Design review of a nanobody against a Corynebacterium DUF2218 domain-containing protein

The target, a DUF2218 domain-containing protein from Corynebacterium or one domain of it: MTSSTARVSTQRPARYAKQLAEHFGRKITASWDGETGRGTLLFDAPDRPLRGEVSLVAGEGVLLMHAECESEEQQELLERVVGLHLVRFGQRDELVVRWRRTGGAEGSTWTVADLD

The starting nanobody, 122 residues long: QVQLQESGGGLVQPGGSLRLSCAASGFTFSDYDMSWVRQAPGEGREWVSYIKKDSSYTYYARSVKGRFTIARDNVKNTLYLLMDSLKSDDTAVYYCARHKNILSWWLHPPHWGQGTQVTVSS

A model of the two together, with the target as the first chain:
Amino acid sequence: MTSSTARVSTQRPARYAKQLAEHFGRKITASWDGETGRGTLLFDAPDRPLRGEVSLVAGEGVLLMHAECESEEQQELLERVVGLHLVRFGQRDELVVRWRRTGGAEGSTWTVADLD
Amino acid sequence: QVQLQESGGGLVQPGGSLRLSCAASGFTFSDYDMSWVRQAPGEGREWVSYIKKDSSYTYYARSVKGRFTIARDNVKNTLYLLMDSLKSDDTAVYYCARHKNILSWWLHPPHWGQGTQVTVSS
């Protein structure tokens, strides 16, 4: 079991969290509750390469994401998949997704420069 | 016009090895990420492995990590899956699949090959 957290600075945290949940919800179990400002992405699709769970919390000026996976390889893949999707959604806001691993080690960082 | 043709399957004993190939045509192979997916009798499709267009990263399902190796040859337009230490649970039809990139994988069905049968007798 591995985990990482990202604190994404944005003036629109709830908008992006809802967008993530709606986008991934076409394929996985996902939810967003606008009244509590909380959501979940459960990567449970067997024909996709990722297994993990992301908790989403819309705070003041920040989207908080906490991700848990079964292995380091899955954690790196989750960081990439979620990070790149959020960066693509937030291109005009120039979002930066910087993940920190449990224990404070550096995870991956995603910006518009990483989009294909 | 996109064509993906798998080959190299067959009957093998537990502990044996096989190499699967996927010949690609009708598109620029080096512009696309590729994956292997398998389907056992009576089951849904299960992802096996993924490789980026330039081979800069690969990913493996937990059940095959350390036993299977994905590789590609962008000159020959061929994707490979080297399978070692085969188990009865690996019995399935194996398909190669084409993806524009990892972002597009989530919403768009991939283009699939026709599949090749791997049977590991117990």

The site combines helices and a loop. The target's helices present His23, Phe24, Leu77, Val81, Leu84 and His85 alongside charged residues such as Glu73 and Arg80, while the loop supplies Asp47, Arg48 and Pro49. The nanobody meets this surface with CDR3, CDR2 and part of its framework. Numbering runs sequentially along each chain and follows no antibody scheme. All structures and binding outcomes here are computed, not measured. Each mutant is made from and compared with the reference, the best design so far, which at first is the starting nanobody.

The first mutant is L103F + W105D + L107Y, all in CDR3. Binder Leu103 rests against target Leu84 and His85, and Leu107 against target His23. Trp105 lies on target Arg48 and Pro49, with a backbone hydrogen bond to Arg48. With these swaps in place, predicted binding is far weaker than for the reference. No reliable pose emerges, and the loss cannot be assigned to any one swap.

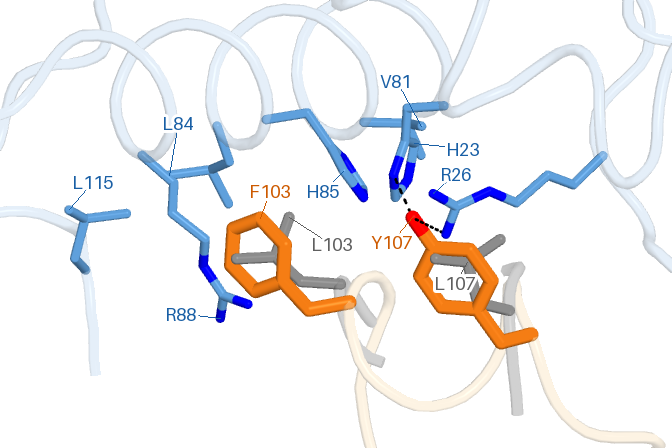
L103F and L107Y near target His23, Leu84 and His85, with old side chains in gray, new ones in orange and target residues in blue. These views use one predicted model apiece and draw its polar contacts as dashes; the text goes by what most predictions agree on, which may be fewer bonds.

In K52R + I102A + L107V, binder Lys52 starts with no steady contact, while Ile102 touches target Val81 and Leu107 touches target His23. Once the swaps are made, the modelled interaction is severely undermined. The binding mode becomes uncertain. Shortening both hydrophobic side chains may remove useful packing, though the arginine could also contribute.

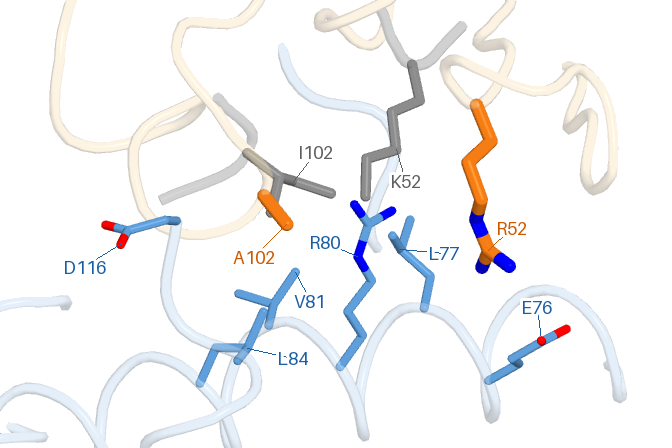
I102A and K52R with target Arg80, Val81 and Asp116.

I102Y + W105R + W106D changes the binder's contacts with target Val81 and the Arg48 loop. It includes Trp106, which sits among target Phe24, Ile28, Phe43, Arg48, Leu50, Val81 and His85. With this set in place, the target is predicted to be engaged far worse than by the reference. No dependable complex results. Aspartate is a plausible liability in such a hydrophobic pocket, but it is not tested alone.

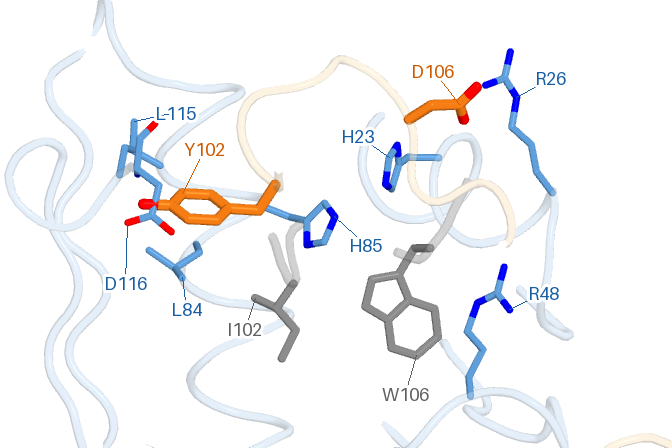
W106D and I102Y laid onto the earlier design's pose, near target His23, Arg48 and His85.

Y59H alters a CDR2 tyrosine that lies against target Glu73 and Leu77 and hydrogen-bonds to Glu76 and Arg80. With it installed, the nanobody is expected to be an inferior binder. Its placement is unresolved, but the shorter histidine probably cannot reproduce the tyrosine's combination of packing and polar reach.

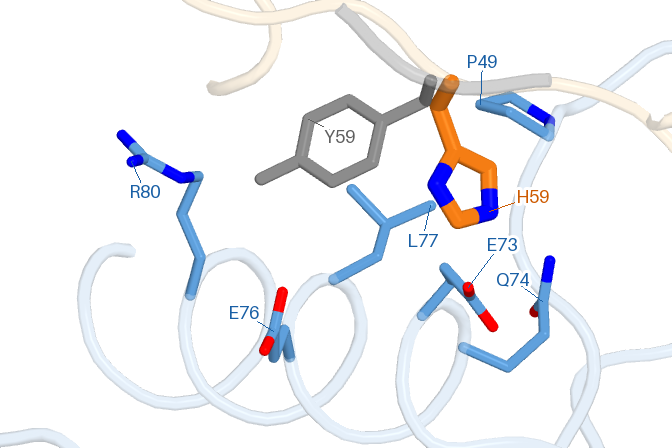
Y59H among target Glu73, Glu76, Leu77 and Arg80.

W105D alone replaces the binder ring that covers target Arg48 and Pro49. With this swap in place, computed binding is weaker than for the reference. There is no trustworthy pose to inspect. Aspartate could in principle pair with the arginine, but that apparently does not repay the lost nonpolar surface.

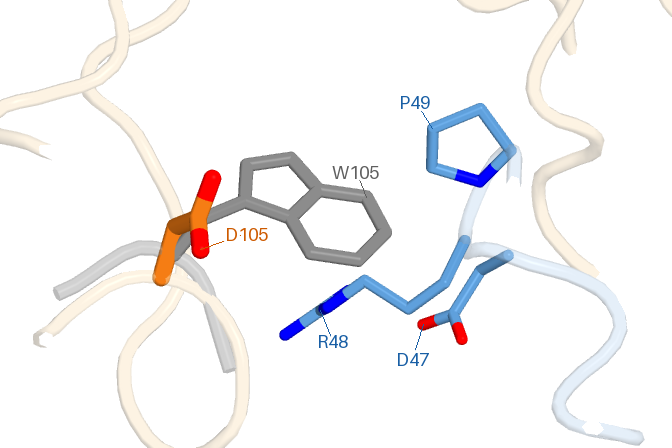
W105D beside target Asp47, Arg48 and Pro49.

Y59R returns to the binder tyrosine on the target helix from Glu73 to Arg80. Once it is made, the predicted interaction is greatly undermined. The nanobody finds no settled position. Despite the nearby glutamates, a flexible cation may be a poor substitute for a ring on target Leu77, and Arg80 may repel it.

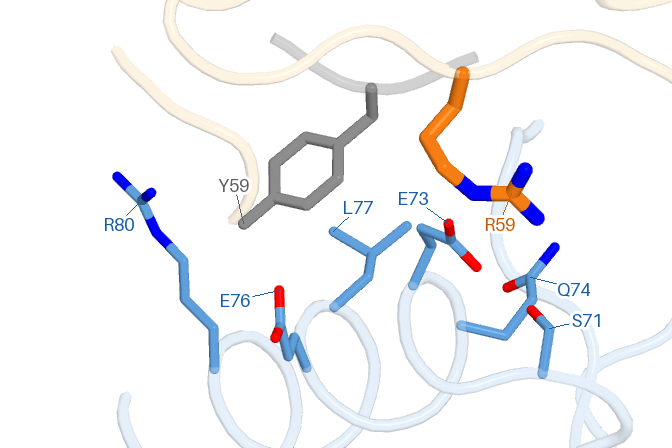
Y59R with target Glu73, Glu76, Leu77 and Arg80.

Y59F + L103I + W106P removes that tyrosine's hydroxyl, reshapes the leucine on target Leu84 and His85, and replaces the pocket tryptophan. With these in place, modelled engagement is worse than by the reference. The pose is uncertain. Proline would leave the pocket largely empty and constrain CDR3, making it a likely cause, though the other swaps cannot be judged separately.

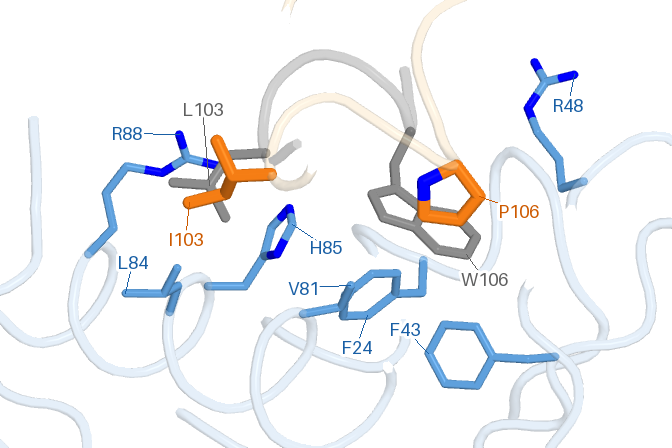
W106P and L103I with target Phe24, Phe43, Leu84 and His85.

I102W enlarges the binder residue that touches target Val81. With it installed, the nanobody is predicted to be a much inferior binder. No credible complex shows why, although the indole may simply be too bulky for the space beside the helix.

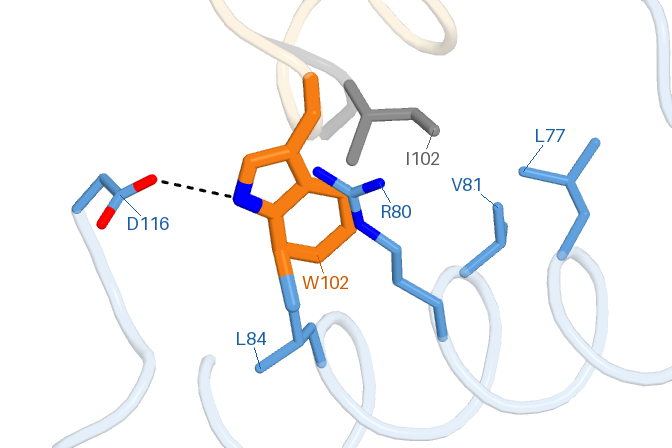
I102W near target Arg80, Val81 and Leu84.

Y59N + L107K replaces both the binder ring on target Glu73 and Leu77 and the leucine against target His23. With the pair in place, predicted binding is far weaker than for the reference. The geometry is again unresolved. Loss of the ring would fit the earlier results at position 59, but the lysine may share the responsibility.

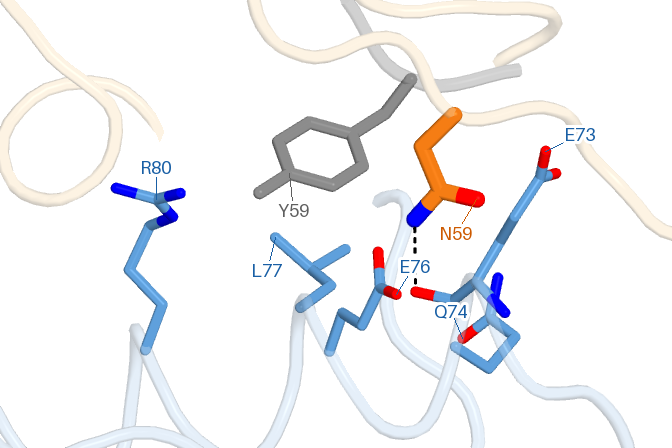
Y59N beside target Glu73, Leu77 and Arg80.

W105Y puts a different aromatic where binder Trp105 covers target Arg48 and Pro49. Once it is made, the computed interaction is greatly strengthened. Tyr105 keeps the packing and the backbone hydrogen bond to Arg48, and adds a hydrogen bond to the backbone of target Asp47, which plausibly explains the gain. Elsewhere, binder Lys52 gains a salt bridge with target Asp116, while binder Tyr59 loses its hydrogen bond to Glu76. This mutant becomes the reference.

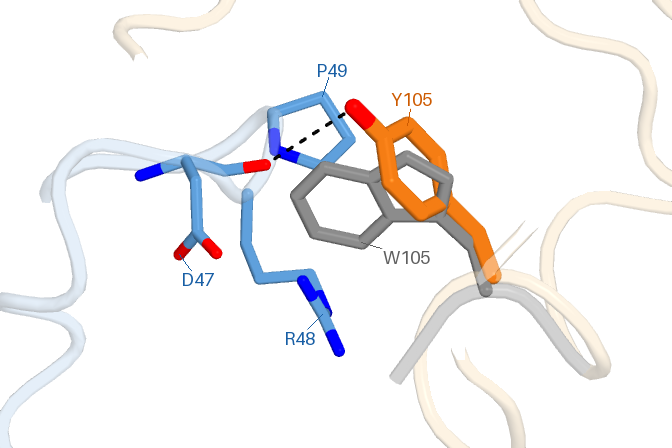
W105Y beside target Asp47, Arg48 and Pro49.

Y57W + W106D changes the CDR2 tyrosine resting on target Arg80 and the tryptophan in the target's Phe24 and Phe43 pocket. With both in place, the target is predicted to be engaged far worse than by the reference. Binder Trp57 reaches target Leu77 as well as Arg80, but Asp106 only grazes target Arg48. The pose shifts, and binder Tyr59 and Tyr60 lose hydrogen bonds to the helix. Removing the pocket tryptophan is the likelier cause, though it is not isolated.

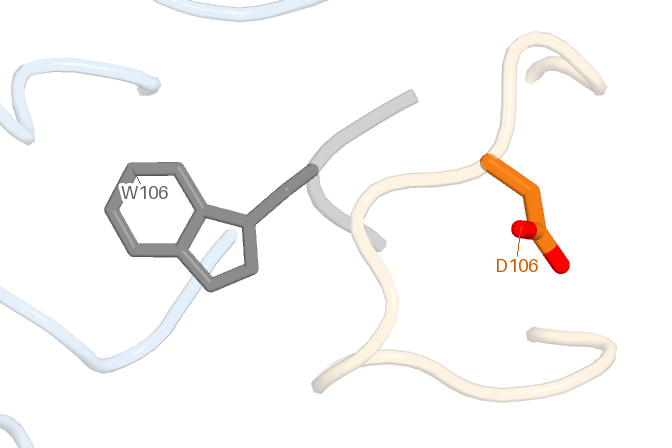
W106D with the old binder laid onto the new pose and no target residue close enough to draw.

Y59R is now tried alongside Tyr105, where binder Tyr59 touches target Glu73, Glu76 and Leu77 and hydrogen-bonds to Arg80. With the swap installed, the nanobody is expected to be a far poorer binder. It again lacks a reliable pose, suggesting that the added bond to the target loop cannot make up for arginine here.

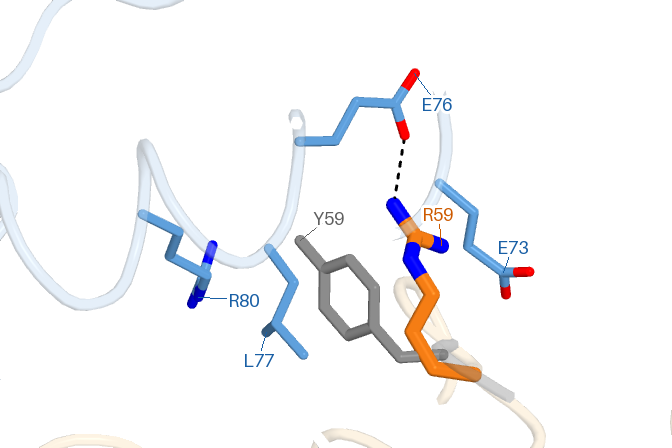
Y59R among target Glu73, Glu76, Leu77 and Arg80.

Y105L + L107D replaces the binder tyrosine bonded to target Asp47 and a leucine that now only brushes target His23. With these swaps in place, predicted binding is stronger than for the reference. Leu105 gives up the Asp47 bond but keeps the other loop contacts. Asp107 hydrogen-bonds to His23 and forms a salt bridge with target Arg88. Binder Trp106 adds a backbone hydrogen bond to His23 and trades target Ile28 for Lys27, while binder Lys52 loses its salt bridge. The aspartate's polar contacts probably drive the gain, although neither swap is tested alone. Both are carried forward in the new reference.

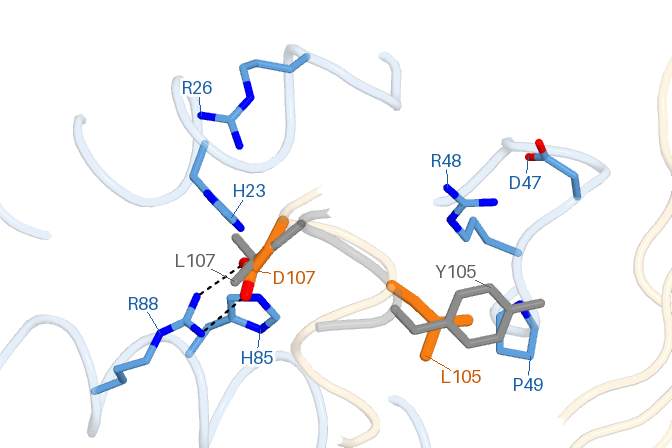
Y105L and L107D with target His23, Arg48, Pro49 and Arg88.

P110D changes a CDR3 proline that makes only glancing contact with target Arg48. Once it is made, the modelled interaction is badly undermined. Asp110 finds no steady partner, and distant contacts rearrange: binder Tyr57 moves from target Arg80 to Glu73, and binder Tyr59 leaves Glu73 and Leu77 for Gln74. The proline may therefore matter mainly for the shape of CDR3.

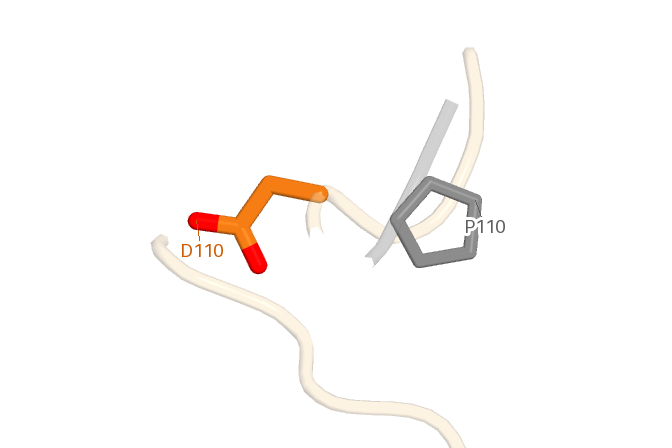
P110D with the old binder laid onto the new pose and no target residue near enough to show.

In L105F + D107K, the outgoing leucine lies on target Arg48 and Pro49, and the aspartate pairs with target His23 and Arg88. With these in place, computed engagement is far worse than by the reference. Phe105 preserves the loop contacts, but Lys107 has no stable partner and binder Trp106 loses its backbone bond to His23. Charge reversal near Arg88 is the more likely explanation.

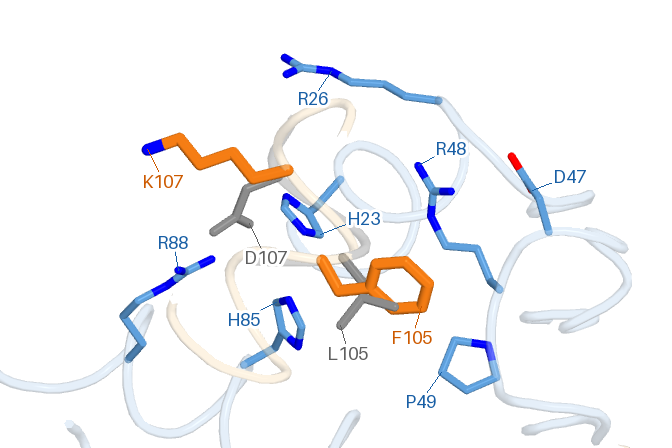
L105F and D107K with target His23, Arg48, Pro49 and Arg88.

K53R + S55G + L105W alters binder Lys53, which just reaches target Asp116, Ser55, which has no steady contact, and Leu105 on the target loop. With the set installed, the nanobody is predicted to be a superior binder. Arg53 rests against Asp116, and Gly55 has no steady partner. Trp105 keeps the loop contacts and extends to target Leu77 and Val81. Binder Trp106 regains target Ile28 and adds a backbone hydrogen bond to Arg48, and Asp107 bonds to target His85, while framework Trp47 loses some of its loop contacts. Bridging loop and helix through Trp105 may help, but the credit belongs to the swaps jointly. All are kept.

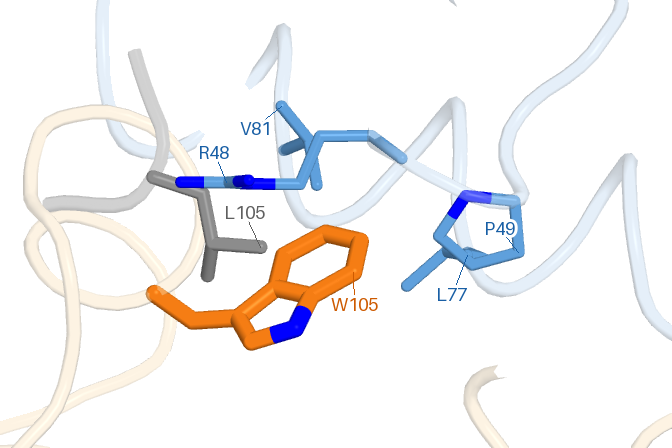
L105W with target Arg48, Pro49, Leu77 and Val81.

That mutant is the best design overall, with a confidently modelled interface and far better predicted binding than the start. Its net changes are K53R + S55G + L107D, since position 105 has returned to tryptophan.

The final sequence: QVQLQESGGGLVQPGGSLRLSCAASGFTFSDYDMSWVRQAPGEGREWVSYIKRDGSYTYYARSVKGRFTIARDNVKNTLYLLMDSLKSDDTAVYYCARHKNILSWWDHPPHWGQGTQVTVSS

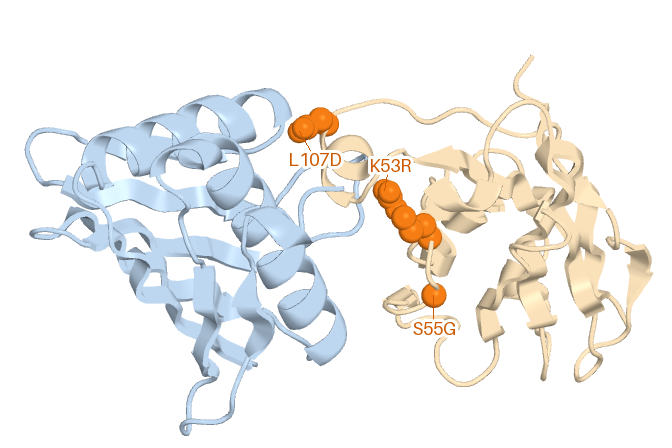
The whole final complex, with the target in pale blue, the binder in pale orange and side chains that differ from the start as orange spheres.

The predictions favor a binder whose CDR3 pairs hydrophobic packing with an acidic edge. Trp106 fills the pocket around target Phe24, Phe43 and Val81, and every mutant replacing it fares worse, though always with other swaps present. Position 105 suits a sizeable hydrophobic or aromatic side chain over target Arg48 and Pro49. Tyrosine beats tryptophan in their only direct comparison, while leucine and tryptophan each appear in improved combinations. At 107, the favored residue is aspartate, facing target His23, His85 and Arg88. Along the helix, the best design keeps binder Tyr57, Tyr59, Ile102 and Leu103, with framework Lys65 paired to target Glu73, and its Arg53 lies against target Asp116.

The predictions argue against histidine or arginine at 59, tryptophan at 102, aspartate at 105 or in place of Pro110 and, less directly, lysine at 107. Charge appears to help where it meets a complementary partner without displacing a well-packed side chain or disturbing the shape of CDR3.